# Tuning a helical minibinder against sigma-24

The target is RNA polymerase subunit sigma-24 from Actinomycetes, or possibly one domain of it. Its site is mostly helical, with hydrophobic side chains bordered by charged ones, particularly arginines.

Target sequence: MAGLDELVRAAQRGDALAMQELLGLLTPYVGRLCGPIALDDGPDAAQEALIAIFRNLPRLAEPAAVFGWARAIAVREAVRVAKRSRRAVPAELAEVPAAGDPELAVDIRDVLDRLSPEHRAVLVLRDIEGLDEQTAGEVLRVPAGTVKSRLSRARKSFRKEWSR

Starting minibinder, 74 residues: MSKKREKTRDKFIKRLEKFEKKIKKKLKKAKEEGDEEEKEHLADTYLPVKLAMKIFLGEEEDEEEAEEEEEEEE

Structure prediction before any mutation:
């Protein structure tokens, strides 16, 4: 979008309308990242991620990188929230649209719930976002070799849990 | 166990493909109607299915790479 750099710079300067608009653009993306990682806590993780984005935006050096930068914050916040979370009351899963196979969506989320948050995060970064091992490692703050081995184990674990 | 896993995998892949087709159809309709809220809802609903498809449709490639990694690491 031609005005994204200008929007980011205006938000960095403290323009409240620019910040509101920028966070509005980022919110759907942040939510999509946080959901599969933090599951039932996805909305809480997304909210905490957006707060962290707001607080740290002045430190973003390159406005054109804002989406990749926000992705890193969102994924790290989602892992942190997921590891902190305790199930006090089972939450009703969000209703799946009438289209498709709603039991399938529930089954997939159930399998994802059995994986660690770190496994869910590496799956999202590598298999959904398509990041290479180096870039995913920068997001997760681990070496690229760790990303490689973790991804392999996460996929294997998913397939194993599905077959149960 | 291998035969049971293969049969379960194929059945699961067919379920995923059916779900993907239905969601893509609804997404096309939402785009034509300009329904941004429905578009985001459908994208969010589709995301776990897309992940599962990536895991299982890439299984053959991953099995070759995983075997090499397991032999080297473990």
């Amino acid at each position: 979008m031609a005005g994204l750099d200008e929007l980011v710079r205006a938000a960095q300067r403290g323009d409240a309308l620019a910040m509101q608009e920028l966070l509005g653009l980022l919110t759907p993306y942040v939510g999509r990242l946080c959901g599969p990682i933090a599951l039932d806590d996805g909305p809480d993780a997304a909210q905490e991620a957006l707060i962290a984005i707001f607080r740290n935006l002045p430190r973003l050096a390159e406005p054109a990188a804002v989406f990749g930068w926000a992705r890193a914050i969102a994924v790290r916040e989602a892992v942190r929230v997921a590891k902190r979370s305790r199930r006090a009351v089972p939450a009703e899963l969000a209703e799946v649209p009438a289209a498709g196979d709603p039991e399938l969506a529930v089954d997939i989320r159930d399998v994802l719930d059995r994986l660690s948050p770190e496994h869910r995060a590496v799956l999202v970064l590598r298999d959904i976002e398509g990041l290479d091992e180096q870039t995913a490692g920068e997001v997760l703050r681990v070496p690229a070799g760790t990303v490689k081995s973790r991804l392999s184990r996460a996929r294997k674990s998913f397939r194993k849990e599905w077959s149960r | 166990m291998s035969k049971k896993r293969e049969k379960t995998r194929d059945k699961f892949i067919k379920r995923l493909e059916k779900f993907e087709k239905k969601i893509k159809k609804k997404l096309k309709k939402a785009k034509e109607e300009g329904d941004e809220e429905e578009k985001e809802h459908l994208a969010d609903t589709y995301l776990p299915v897309k992940l599962a498809m990536k895991i299982f449709l890439g299984e053959e490639e991953d099995e070759e790479e995983a075997e090499e990694e397991e032999e080297e690491e473990e």

Every structure and effect on binding here came from a prediction model, so treat them as plausible guesses rather than measurements.

Initially, the binder's first helix lay against target L104 and its neighbors, while the second covered target I108, L123, I128 and F158. Each design was made from the current lead, beginning with this sequence, and compared with it.

## 1. L51→K

L51→K was predicted to weaken binding. Binder L51, on the second helix, had nestled among target L112, L123 and I128, and with lysine the binder could not be placed reliably. Burying a charge among those greasy side chains was probably too costly.

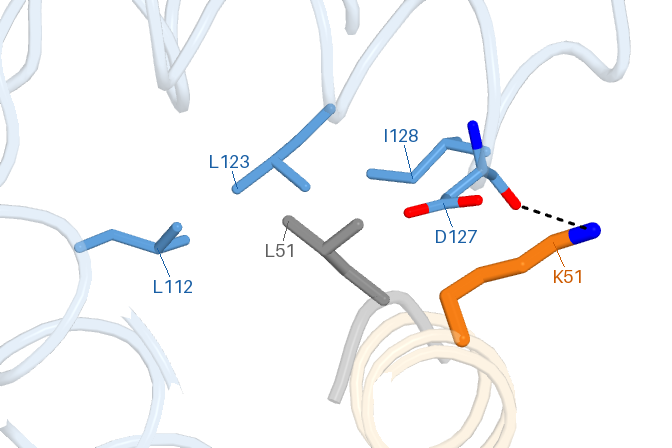
L51→K near target L112, L123 and I128, with the old side chain gray, the new one orange and target residues blue. Only one of the repeated predictions is pictured each time, with dashes for its possible hydrogen bonds; only those that persist from model to model count as bonds in the text.

## 2. R5→K/K54→W

R5→K/K54→W ranked lower than the starting design. Binder R5 had only grazed target S163, whereas K54 lay against target D127. No dependable complex emerged. Replacing a positive side chain beside an aspartate with a bulky ring is the likelier culprit, though neither mutation was tested alone.

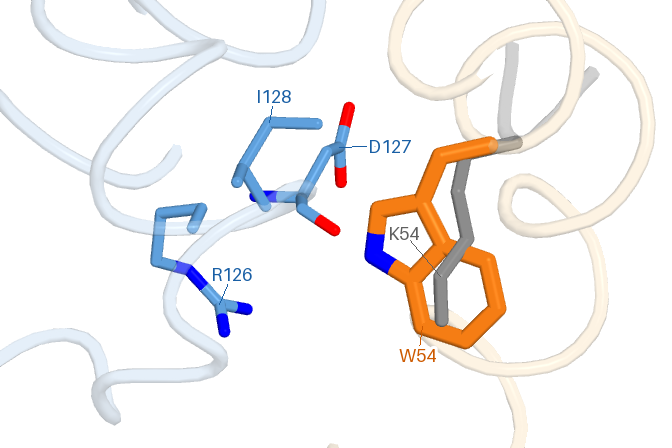
K54→W beside target R126, D127 and I128.

## 3. F12→N

F12→N came out ahead in the prediction and became the current lead. On the first helix, F12 had touched target L104 and W162. Asparagine stayed against W162 and hydrogen-bonded to its backbone, which a phenyl ring cannot do.

The binder also shifted, bringing its L16 onto target W162 and V49 onto target L104, while losing contacts around target G100. The gain may reflect the hydrogen bond, the new seating, or both.

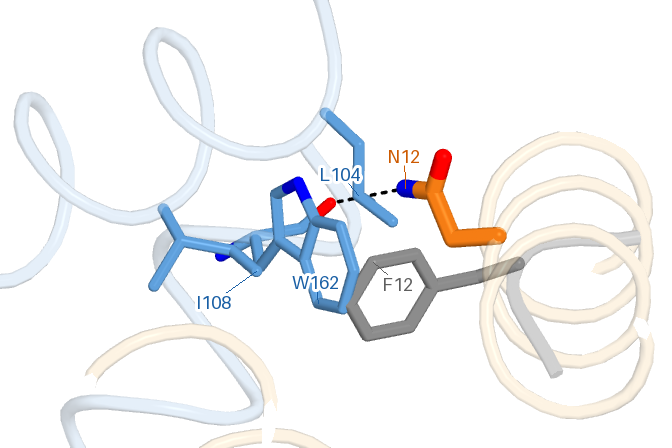
F12→N with target L104, I108 and W162.

## 4. R15→M/T45→V/P48→G/F56→Q

R15→M/T45→V/P48→G/F56→Q was strongly disfavored by the calculation. Binder R15 had formed salt bridges with target D101 and D107, and F56 had rested against target F158, R159 and W162. Binder T45 and P48 made only glancing contacts. Lost charge pairing, lost aromatic packing or a helix loosened by glycine could each explain why no reliable arrangement was found.

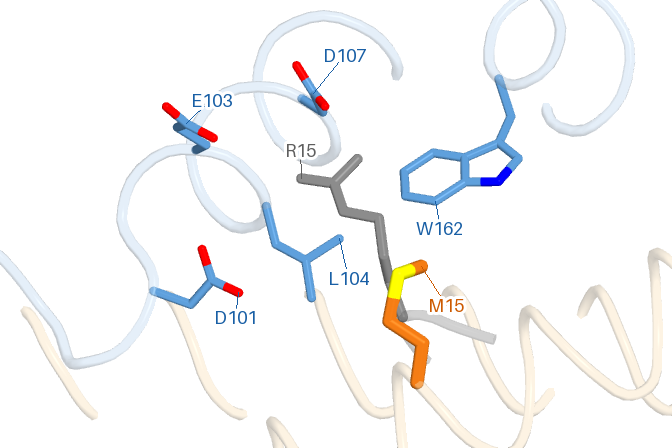
R15→M near target D101, L104 and D107.

## 5. L16→F/A43→N

L16→F/A43→N was predicted to improve binding, and both mutations were kept. Where L16 had reached only target W162, phenylalanine spanned L104, I108 and W162. Binder position 43 had no persistent contact before or after.

As the pose adjusted, binder D62 paired with target R155, and N12 traded its bond to the target W162 backbone for another hydrogen bond to that residue. Better filling of a hydrophobic patch by F16 is a plausible reason, although this design did not separate the mutations.

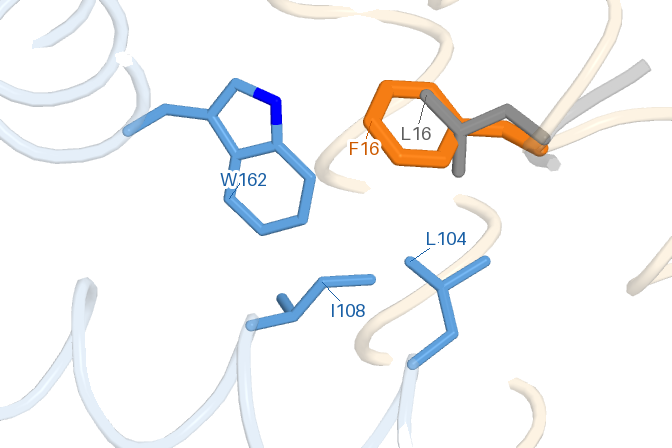
L16→F with target L104, I108 and W162.

## 6. L51→K/K54→F/E59→P/E65→A

L51→K/K54→F/E59→P/E65→A ranked far lower than the current lead. The binder's placement became uncertain. Besides repeating the unfavorable lysine at 51, this design replaced the side chains that met target D127 (K54), R159 (E59) and K148 (E65). Each had offered a complementary charge, and proline may also have distorted the helix.

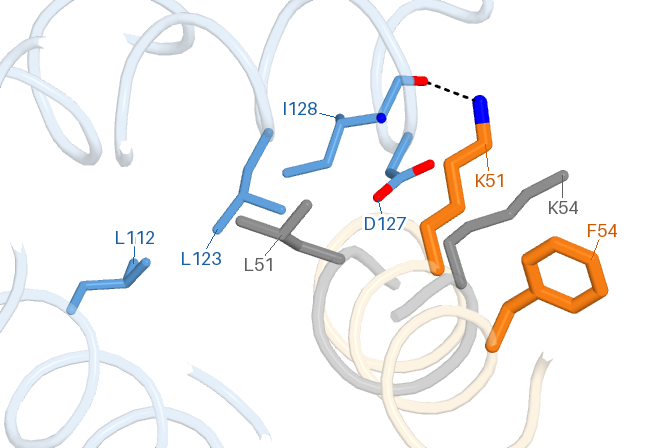
L51→K/K54→F near target L112, L123, D127 and I128.

## 7. R15→G/L51→F

R15→G/L51→F was predicted to impair binding severely. Binder R15 had leaned on target L104, and L51 on target L112, L123 and I128. With no trustworthy complex to inspect, I can only suggest that glycine destabilized the first helix or that phenylalanine crowded the leucine's pocket.

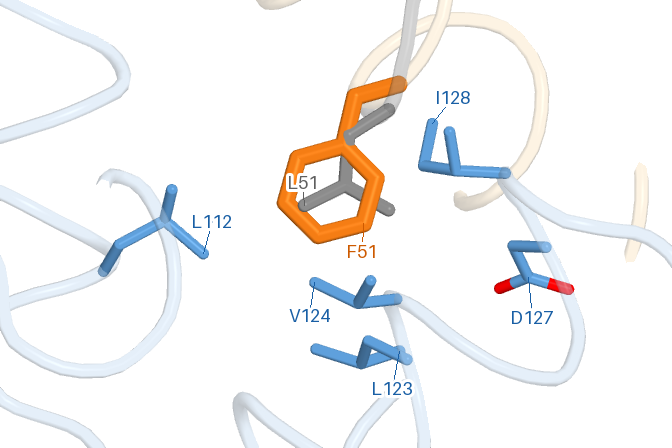
L51→F among target L112, L123, V124 and I128.

## 8. R15→D

R15→D came out far behind in the prediction. Arginine had lain against target L104, and the mutant had no convincing docked position. Aspartate lacks arginine's long aliphatic stem. It would also put negative charge near target D101 and D107, the arginine's earlier partners, so repulsion may have contributed.

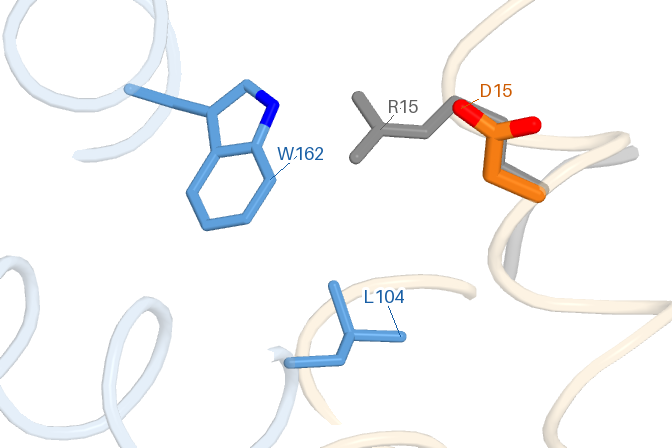
R15→D beside target L104 and W162.

## 9. E61→M

The calculation disfavored E61→M. Binder E61, on the second helix, had formed a salt bridge with target R155. Methionine found no lasting contact and the binder shifted, suggesting that this edge of the site suited an acid better than a hydrophobic chain.

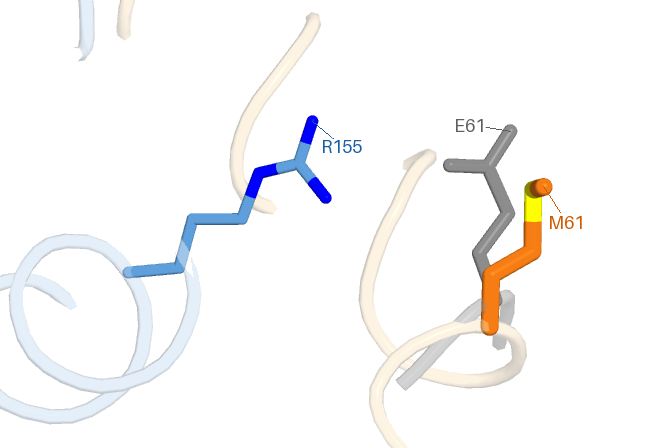
E61→M with target R155.

## 10. F16→M

F16→M ranked lower. Methionine retained target L104 and W162 but lost I108, and added contacts from binder N12 and V49 did not compensate. This single mutation supports the idea that a broad, rigid ring at 16 bridged the patch better than a flexible chain.

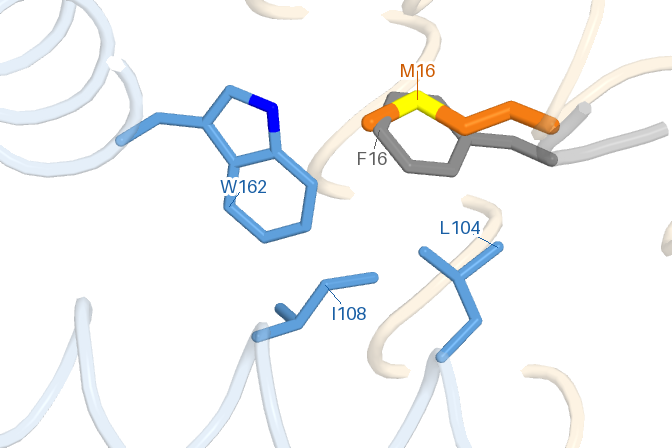
F16→M against target L104, I108 and W162.

## 11. L47→I/P48→K

L47→I/P48→K was predicted to strengthen binding and became the current lead. Isoleucine kept target R32 and I128 and added P36. Binder position 48 switched from target I108 and R109 to P36 and L112. Elsewhere, binder F19 gained target A99, and L51 lost target L112.

Removing a proline may have regularized the second helix, with lysine's stem supplying nonpolar surface, but the credit belongs to the pair.

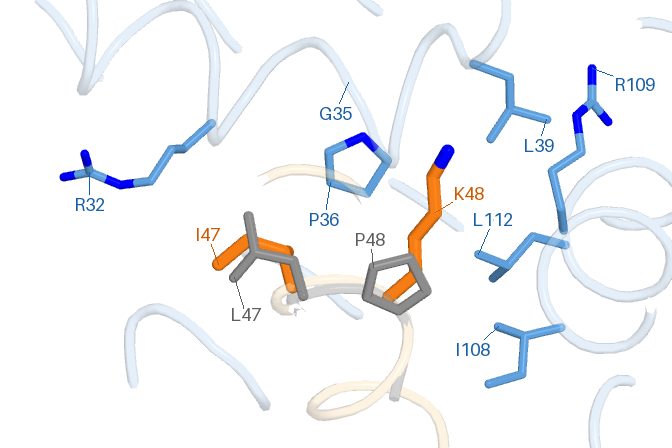
L47→I/P48→K near target R32, P36, I108 and L112.

## 12. K26→V/L51→F

K26→V/L51→F fell far behind in the prediction. Binder K26 had merely brushed target A98 and A99, while L51 sat against target L123, V124 and I128. As in the other design with F51, no reliable pose resulted. That points toward an oversized ring, although phenylalanine was never tried alone.

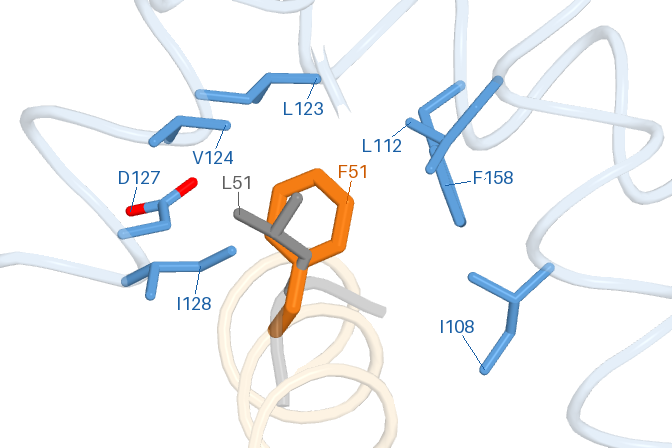
L51→F surrounded by target L112, L123, V124 and I128.

## 13. F19→N/K48→Q

F19→N/K48→Q was predicted to impair binding. Binder F19 had covered target A99, D101, L104 and A105, whereas asparagine reached only L104. Glutamine at 48 held target L112 but let go of P36. Both replacements covered less of the target, so either could have been responsible.

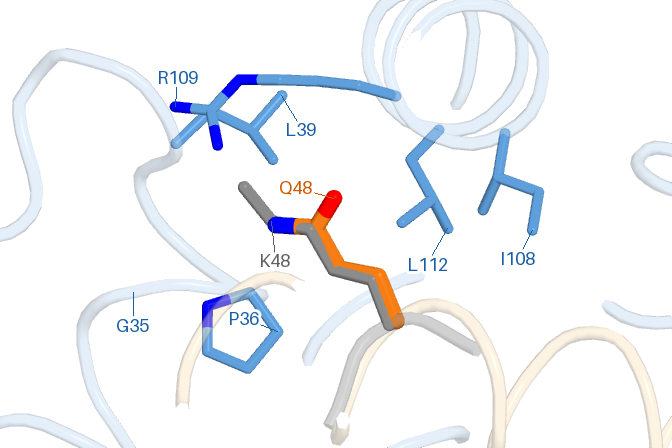
K48→Q near target P36 and L112.

## 14. K50→A/E59→N

K50→A/E59→N was disfavored by the calculation. Alanine scarcely reached target I128, where lysine had rested, and asparagine lost the glutamate's contact with target R159. In the shifted pose, binder D62 gave up salt bridges to target R155 and R159. Binder E63 picked up R159, apparently without making up the difference.

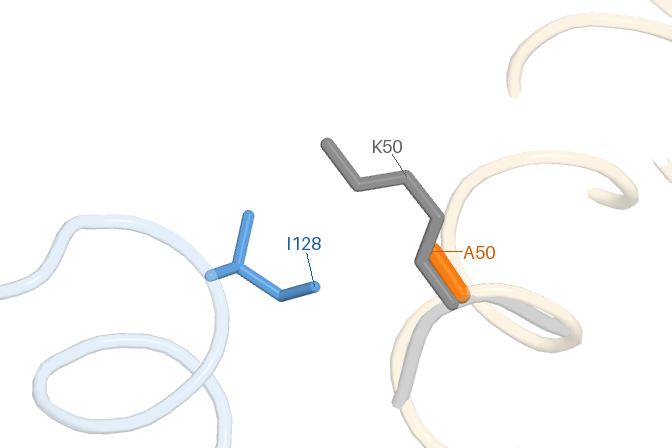
K50→A beside target I128.

## 15. L51→D/E69→R

L51→D/E69→R ranked much lower. Binder E69 had no regular partner, while L51 had been tucked against target L123, V124 and I128. The mutant could not be docked with confidence, most plausibly because a carboxylate is expensive to remove from water and bury there.

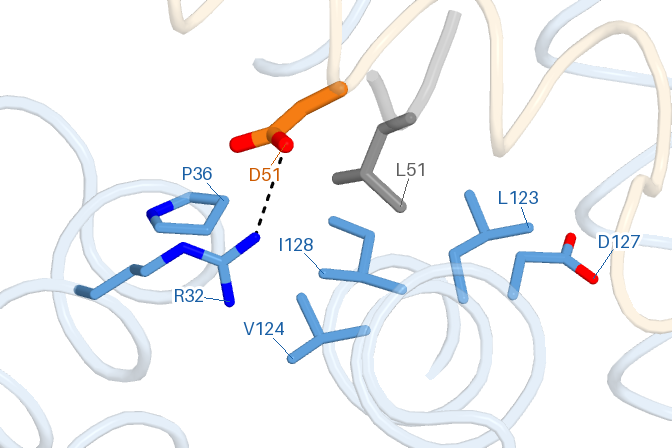
L51→D among target L123, V124, D127 and I128.

## 16. I55→S

I55→S was favored by the calculation and carried forward. Serine lost target L123 but preserved contacts with R155 and F158, along with a backbone hydrogen bond to R159. Binder E61 also gained a salt bridge to target R155. A smaller, polar residue may have left that arginine more room, though the contacts do not fully explain the gain.

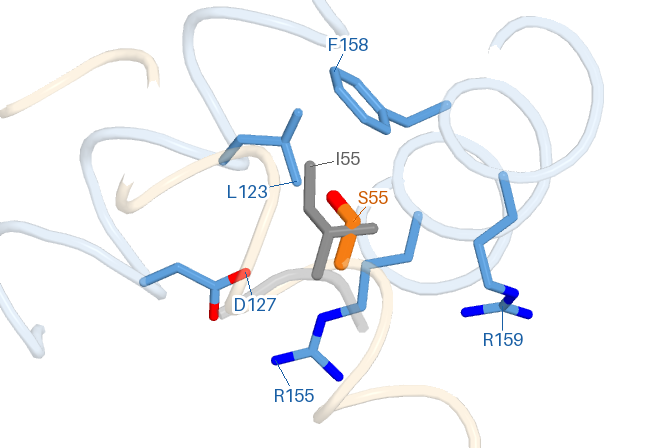
I55→S with target L123, R155, F158 and R159.

## 17. R15→K/D44→I/T45→E/L51→I

R15→K/D44→I/T45→E/L51→I ranked higher and became the current lead. Lysine kept both the positive charge and the contact with target L104. Binder I44 settled onto target G35, which aspartate had only skimmed, while position 45 remained peripheral. Binder I51 held target L123 and I128 but not V124.

Binder E40 also gained a salt bridge to target R32, and K48 lost target P36. The conservative mutations at 15 and 51 were evidently tolerated here, but no single change can claim the improvement.

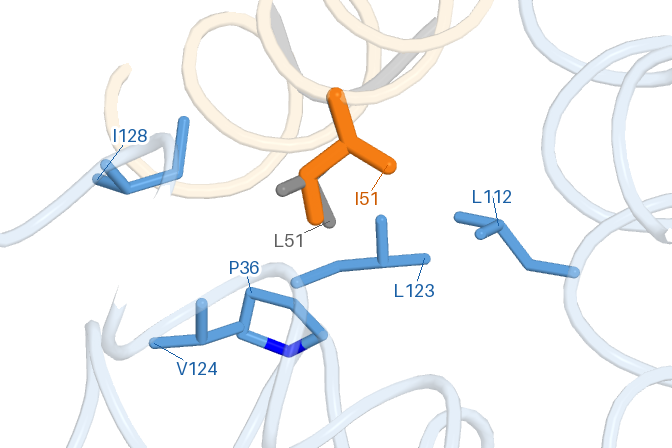
L51→I near target L123, V124 and I128.

## 18. R5→E/D62→Q

R5→E/D62→Q left predicted binding about the same and was not kept. Binder position 5 had no consistent contact in either form. Position 62 went from grazing target S152 and K156 to grazing S152 and R155, so by this stage there was probably little to lose.

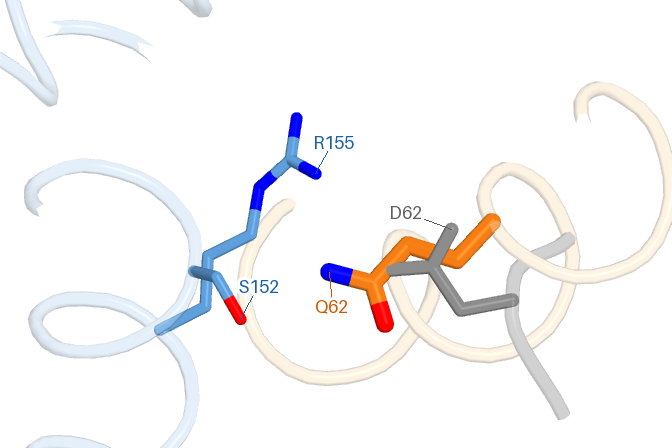
D62→Q near target S152 and R155, with the old binder overlaid on the new pose.

## 19. E60→P

E60→P ranked about level with the current lead, which stayed in place. Glutamate had no stable contact, and proline just brushed target R159. Binder K50 gained target I128 while A52 lost target I108. Proline may have been tolerated because it lay beyond the main hydrophobic stretch of the second helix.

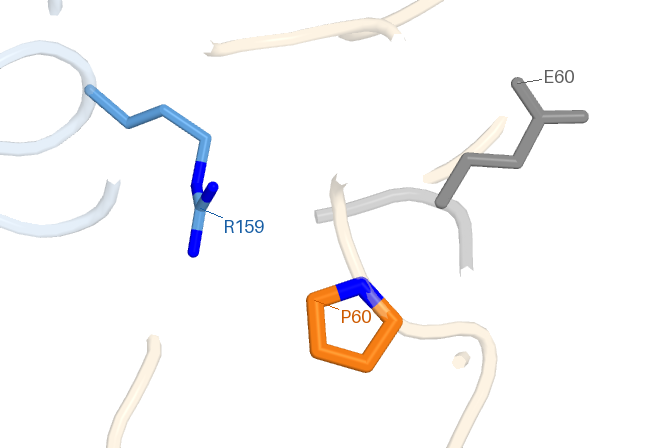
E60→P beside target R159.

## What this target wants from a binder

Design 17 was the overall best, ranking far above the start with a confidently predicted interface. It carried F12→N/R15→K/L16→F/A43→N/D44→I/T45→E/L47→I/P48→K/L51→I/I55→S.

Final sequence: MSKKREKTRDKNIKKFEKFEKKIKKKLKKAKEEGDEEEKEHLNIEYIKVKIAMKSFLGEEEDEEEAEEEEEEEE

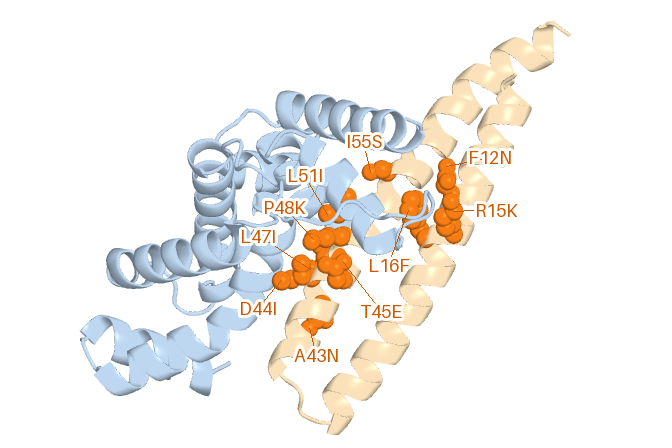
The whole final complex, with the target pale blue, the binder pale orange and side chains that differ from the start as orange spheres.

On the binder's first helix, the predictions favored a hydrogen-bonding asparagine at 12 beside target W162, a long positive residue at 15, and phenylalanine at 16 across target L104, I108 and W162. Binder F19 extended that hydrophobic cover.

On the second helix, they favored leucine or isoleucine at 51 against target L123 and I128, the I47/K48 pair near target P36 and L112, and serine over isoleucine at 55. The best design also retained F56 against target F158 and W162. Around this core it matched charges, with binder E40 at target R32, K54 at target D127, and E59 at target R159.

The predictions argued against a charge at binder position 51, aspartate at 15, and methionine at 16 or 61. Aromatic rings at 51 or 54 and polar replacements for F19 or F56 also looked risky, though that evidence came only from combined mutations.